Substitutions in a minibinder against a DUF5348 domain-containing protein

The target is a DUF5348 domain-containing protein from Chakrabartyella piscis.

Target sequence: MITIQKALTDLKAVSYDFKKIAKQTGFEEYGDMSHLEVDYDNAEQVFYAHELNSIIDKIDDMVHRINYLNRPVCQTTTLHKNSNGRFETVSGHEYTCGSGIECLIDDDGEQEWVWASVEYSDRYYITCYGNPPLKSGMTVRIRG

Starting binder sequence: MKRTSIDELRAFLDGRYTREIRRAMILAGVTDVELYALSDYVDLLDRGIDPEYDHNRRYLRIMNRVDRYR

All structures and outcomes described here come from computation, not from experiment.

The first variant changes leucine 60 to aspartate in helix 4 of the starting binder, the initial baseline. Leu60 rests against target Tyr30. The predicted verdict is a greatly impaired binder. The aspartate touches target Gly31 instead, and binder Asp40, Arg57 and Arg58 each lose a contact. A small, charged group probably covers the tyrosine ring poorly.

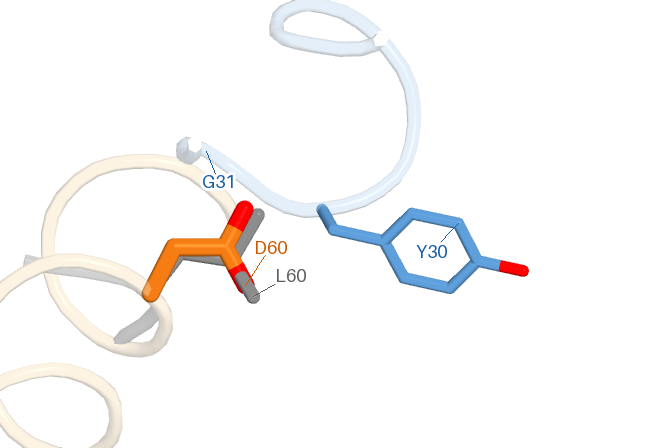
Leucine 60 to aspartate, with the old side chain gray, the new one orange, and target Tyr30 and Gly31 blue. These views use one predicted model apiece and draw its polar contacts as dashes; the text counts only contacts that most of the models share.

In helix 3, valine 33 to alanine accompanies aspartate 40 to tyrosine. Val33 touches target Glu119, while Asp40 forms a salt bridge with target Arg86, lies against Thr96 and Cys97, and hydrogen-bonds to Tyr124 and the Cys97 backbone. The variant shows much poorer predicted binding. No reliable complex emerges. Disrupting the Asp40 network is a plausible cause, although the substitutions are not separated.

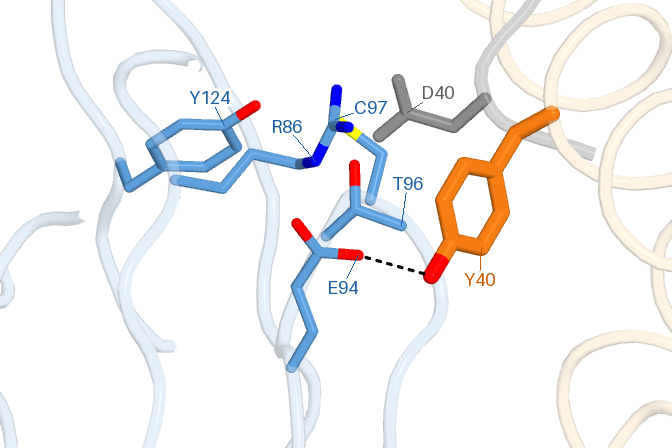
Aspartate 40 to tyrosine, near target Arg86, Thr96, Cys97 and Tyr124.

Aspartate 40 to asparagine alters that same network with a single substitution. This sequence is expected to bind far more loosely, and it cannot be placed on the target with confidence. Asparagine is similar in size but neutral, which suggests that the negative charge facing target Arg86 matters.

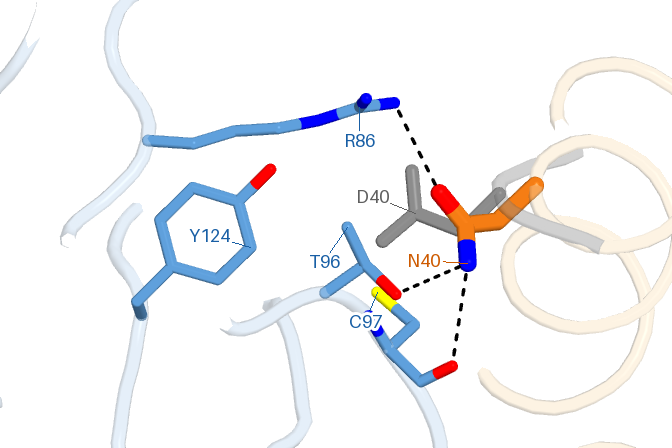
Aspartate 40 to asparagine, near target Arg86, Thr96, Cys97 and Tyr124.

Arginine 3 to histidine, in a loop, is paired with arginine 58 to asparagine in helix 4. Arg3 touches target Tyr30 and pairs with Asp32; Arg58 touches target Gly98 and pairs with Glu119. Against the baseline, computed binding is much weaker. His3 holds no stable contact and Asn58 only grazes Gly98, while binder Arg57 shifts from target Phe27 to Asp61. Either lost salt bridge could contribute.

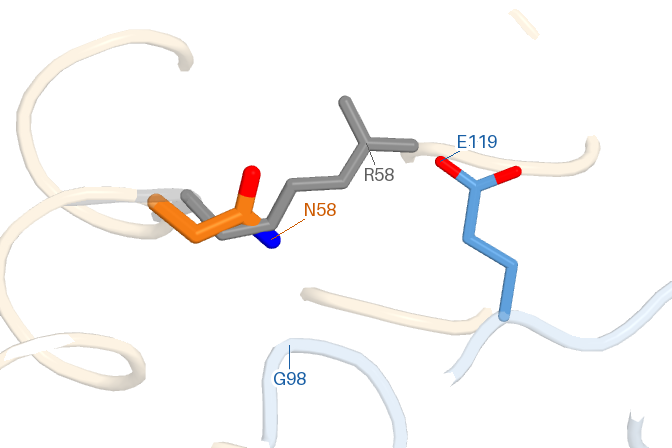
Arginine 58 to asparagine, with target Gly98 and Glu119.

The next variant combines alanine 37 to proline and arginine 61 to leucine. Ala37, in helix 3, brushes target Cys97 and Glu119, and Arg61, in helix 4, forms a salt bridge with target Asp57. The prediction is a severely impaired binder, with no dependable binding geometry. Proline may distort the helix, and leucine cannot replace the charge.

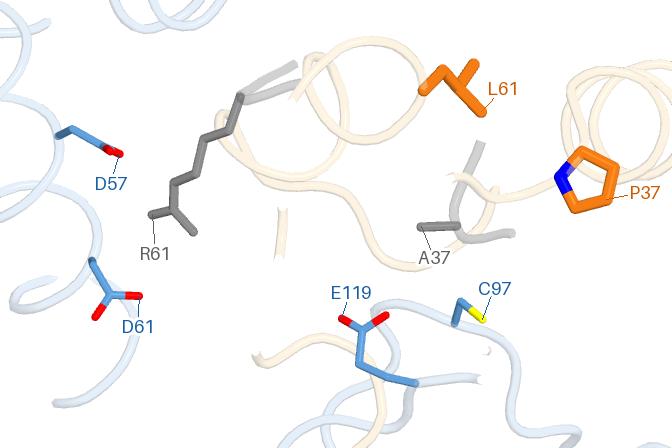
Arginine 61 to leucine and alanine 37 to proline, overlaid on the baseline pose, with target Asp57, Cys97 and Glu119.

Valine 33 to isoleucine comes with histidine 55 to arginine. Val33 contacts target Glu119, and His55, in helix 4, lies on target Gly98 and hydrogen-bonds to Thr96 and Ser99. The variant shows poorer modelled binding. Ile33 moves to target Ser121, Arg55 keeps the hydrogen bond to Thr96 but not to Ser99, and binder Leu60 leaves target Tyr30. These losses apparently outweigh added packing by binder Tyr53 and Asp54.

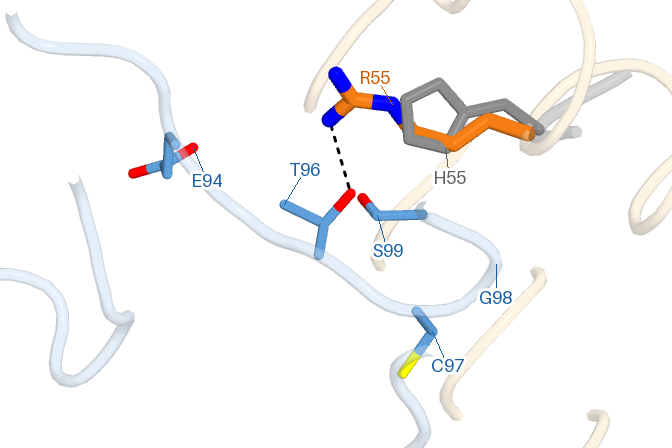
Histidine 55 to arginine, beside target Thr96, Gly98 and Ser99.

Tyrosine 53 to phenylalanine affects a helix 4 residue that hydrogen-bonds to target Asp60 and leans on His64. The sequence is predicted to bind far more loosely, and its placement is uncertain. Only the hydroxyl is removed, so hydrogen bonding probably anchors this ring against the target helix.

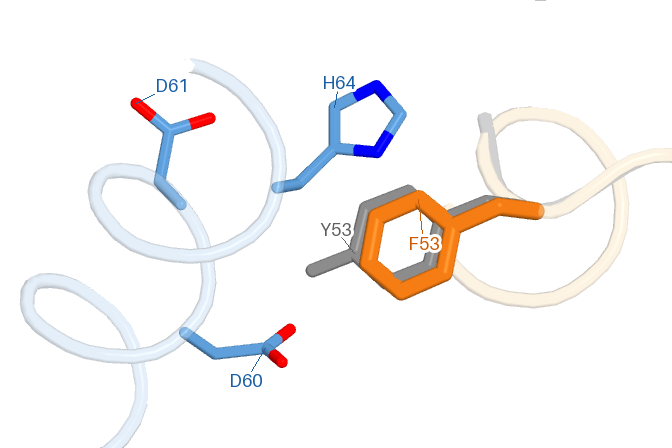
Tyrosine 53 to phenylalanine, with target Asp60, Asp61 and His64.

Aspartate 40 to serine is joined by glutamate 52 to glutamine. Asp40 engages the site around target Arg86, whereas Glu52, in a loop, only skims target His93. Relative to the baseline, predicted binding is much weaker, and no convincing complex forms. Serine is likely too short and lacks the needed charge, though a role for Gln52 is not excluded.

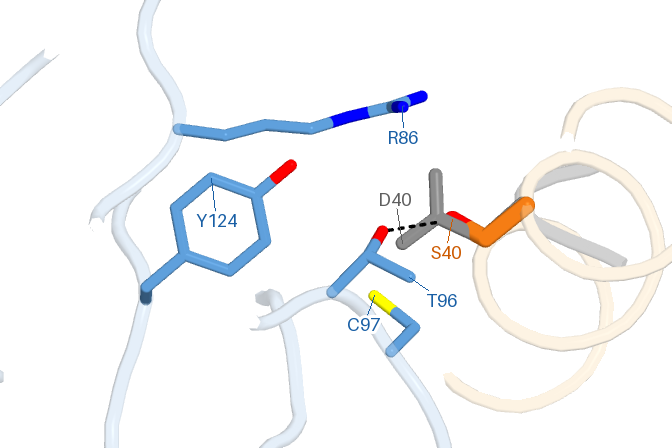
Aspartate 40 to serine, near target Arg86, Thr96, Cys97 and Tyr124.

Arginine 57 to methionine and arginine 61 to glutamate both fall in helix 4. Each arginine pairs with target Asp57, and Arg57 also touches target Phe27. The computed verdict is a greatly impaired binder, without a reliable orientation. Neither replacement can pair with the aspartate, and glutamate may be repelled by it.

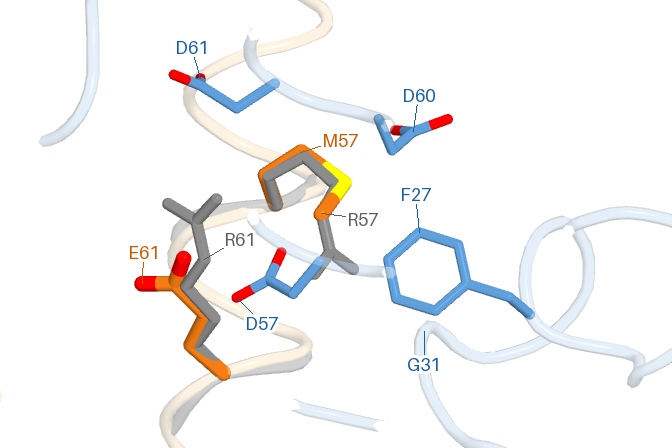
Arginine 57 to methionine and arginine 61 to glutamate, overlaid on the baseline pose, with target Phe27, Asp57 and Asp61.

Another variant replaces the same partners of target Asp57, changing arginine 57 to glutamine and arginine 61 to aspartate. It shows much poorer predicted binding and again has no trustworthy placement. The acidic target helix seems to call for positive charge, which neither side chain supplies.

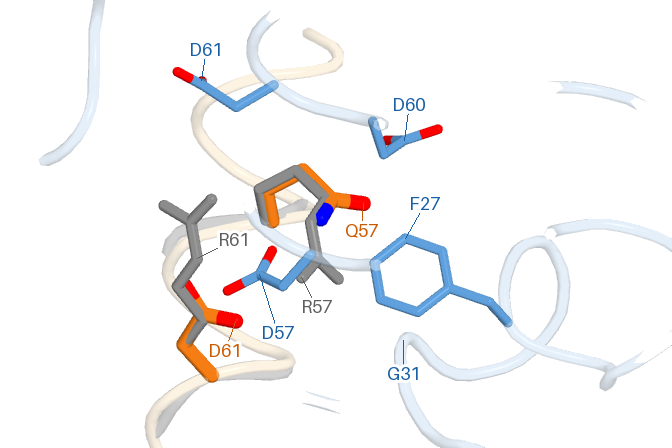
Arginine 57 to glutamine and arginine 61 to aspartate, overlaid on the baseline pose, with target Phe27, Asp57 and Asp61.

Alanine 37 to phenylalanine is combined with aspartate 40 to isoleucine. Both original residues face target Cys97, with Asp40 also bridging to Arg86. The sequence is expected to bind far more loosely, and its contacts cannot be assigned reliably. Losing the carboxylate could suffice, though the bulky ring may also crowd the interface.

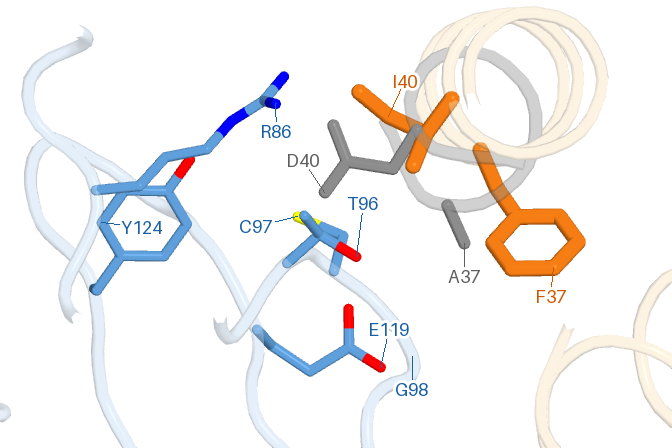
Aspartate 40 to isoleucine and alanine 37 to phenylalanine, with target Arg86, Cys97 and Glu119.

Tyrosine 36 to histidine accompanies glutamate 52 to leucine. Tyr36, in helix 3, sits against target Tyr120, and Glu52 grazes target His93. Compared with the baseline, computed binding is about equivalent, and the substitutions are not kept. His36 touches Tyr120 and target Cys97, Leu52 remains marginal, and binder His55 loses its packing on target Gly98. A different ring seems able to serve at position 36.

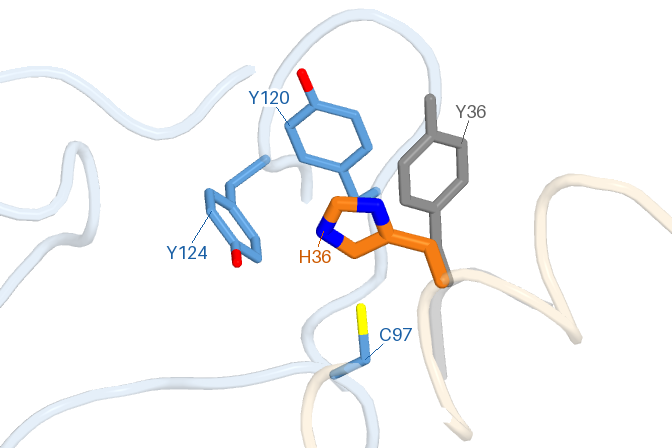
Tyrosine 36 to histidine, with target Cys97, Tyr120 and Tyr124.

Arginine 61 to alanine shortens one of the binder's salt-bridge partners for target Asp57. The predicted verdict is an impaired binder. Ala61 makes no lasting contact, while binder Arg57 trades target Phe27 for a salt bridge with Asp61. The decline is milder than in the paired variants involving Arg61, so losing its salt bridge probably explains only part of those results.

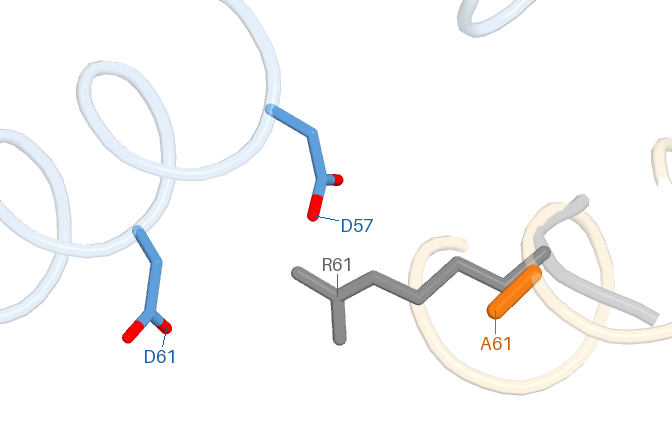
Arginine 61 to alanine, opposite target Asp57 and Asp61.

Leucine 44 to asparagine comes with tyrosine 53 to arginine. Leu44, in helix 3, scarcely reaches target Thr96, while Tyr53 engages target Asp60 and His64. The variant shows much poorer modelled binding, with no well-defined complex. Despite the nearby acids, arginine may be a poor substitute for a hydroxyl on a rigid ring, although Asn44 could share responsibility.

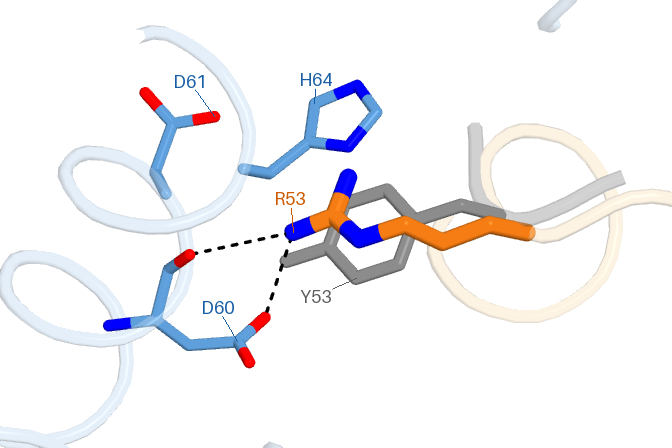
Tyrosine 53 to arginine, with target Asp60, Asp61 and His64.

Valine 33 to glutamate replaces the side chain lying against target Glu119. The sequence is predicted to bind more loosely. Glu33 hydrogen-bonds to target Ser121, and binder Arg57 moves from target Phe27 to Asp61. The new bonds may not repay the cost of placing an acid near Glu119.

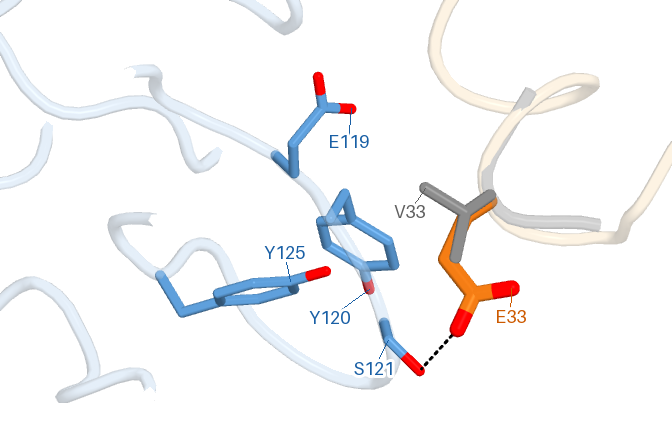
Valine 33 to glutamate, near target Glu119, Tyr120 and Ser121.

Leucine 60 to tyrosine returns to the binder position that rests on target Tyr30. Against the baseline, predicted binding is stronger, and this variant becomes the new baseline. Tyr60 contacts target Glu29 as well as Tyr30, probably because a broad ring covers more of this loop. Binder Tyr53 gains a hydrogen bond to the backbone of target Asp61, and Arg57 leaves Phe27 to pair with that aspartate. Binder Asn64 loses its bond to target Gly31.

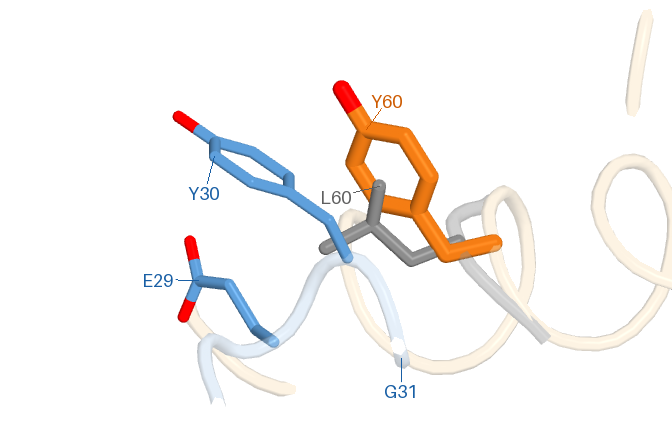
Leucine 60 to tyrosine, with target Glu29, Tyr30 and Gly31.

On this baseline, aspartate 54 to glycine is paired with histidine 55 to glutamine in helix 4. Asp54 hydrogen-bonds to the backbone of target Gly100, and His55 to target Thr96 and Ser99. The computed verdict is an improved binder, and both substitutions are carried forward. Gly54 merely brushes target Gly98, but Gln55 preserves the histidine's hydrogen bonds and adds a backbone-to-backbone bond with Gly98. Binder Ala37 and Arg58 gain packing, and Asn64 regains target Gly31. The pair may let the binder settle closer, though neither can be credited alone.

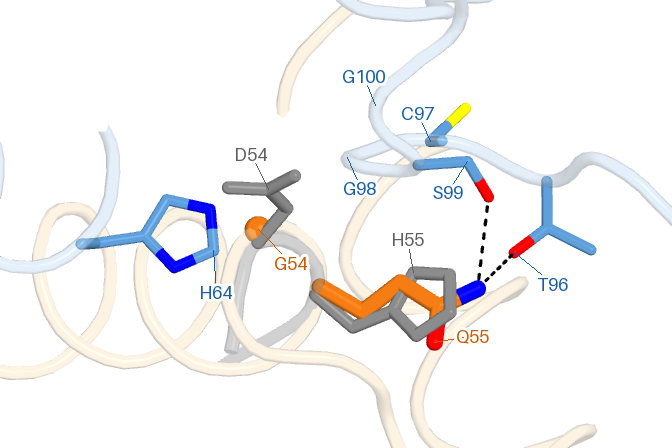
Histidine 55 to glutamine and aspartate 54 to glycine, with target Thr96, Gly98, Ser99 and Gly100.

Arginine 19 to aspartate, in helix 2, is then combined with tyrosine 69 to phenylalanine in helix 4. Neither original residue touches the target consistently. The variant shows better predicted binding and becomes the baseline. The new residues also lack stable target contacts, so the contacts do not explain the gain.

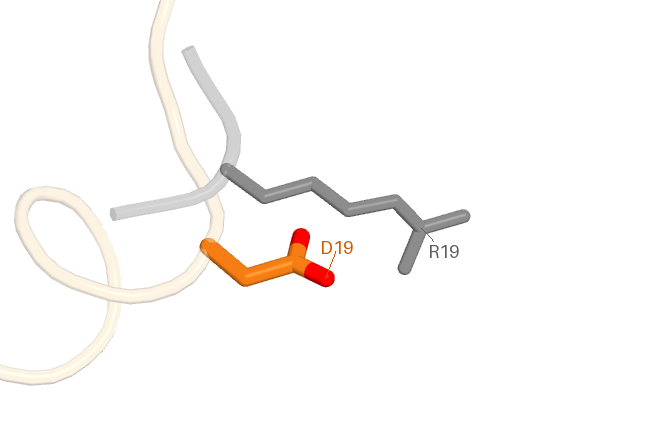
Arginine 19 to aspartate, with no target residue close enough to draw.

The best design overall therefore carries Asp19, Gly54, Gln55, Tyr60 and Phe69. It is predicted to bind far better than the starting binder, and its interface is modelled with confidence.

Final binder sequence: MKRTSIDELRAFLDGRYTDEIRRAMILAGVTDVELYALSDYVDLLDRGIDPEYGQNRRYYRIMNRVDRFR

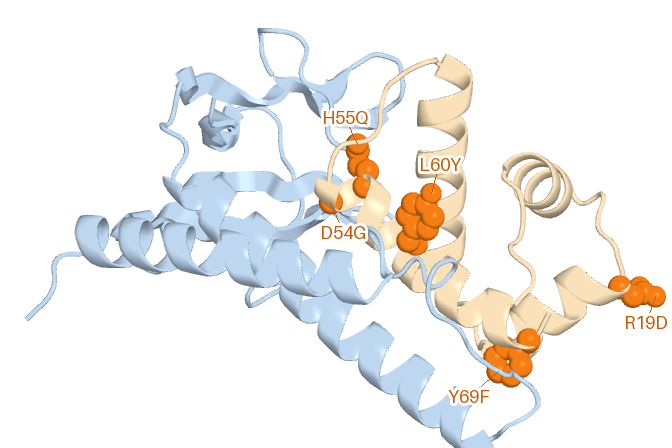
The final complex, with the target pale blue, the binder pale orange and side chains that differ from the start as orange spheres.

The predictions favor a binder whose helices 3 and 4 carry the interface and match the target's local charges. Helix 3 needs aspartate at position 40 for target Arg86, Tyr124 and the Cys97 backbone. Binder Asp43 and Arg47 add salt bridges to target Arg86 and Glu94, respectively, though neither is varied. A ring at position 36 suits target Tyr120, and none of the alternatives tried improves on Val33 or Ala37.

In helix 4, the predictions favor tyrosine with its hydroxyl at 53, arginines at 57 and 61 facing the acidic target helix, and probably arginine at 58 for target Glu119. They also favor glycine and glutamine together at 54 and 55, beside target Thr96 to Ser99, and tyrosine at 60 against target Tyr30. Asp19 and Phe69 help as a pair for reasons that remain unclear. The changes to avoid are removing the charge at 40, stripping the helix 4 arginines, placing acids at 33, 60 or 61 and, less certainly, putting proline or a bulky residue at 37.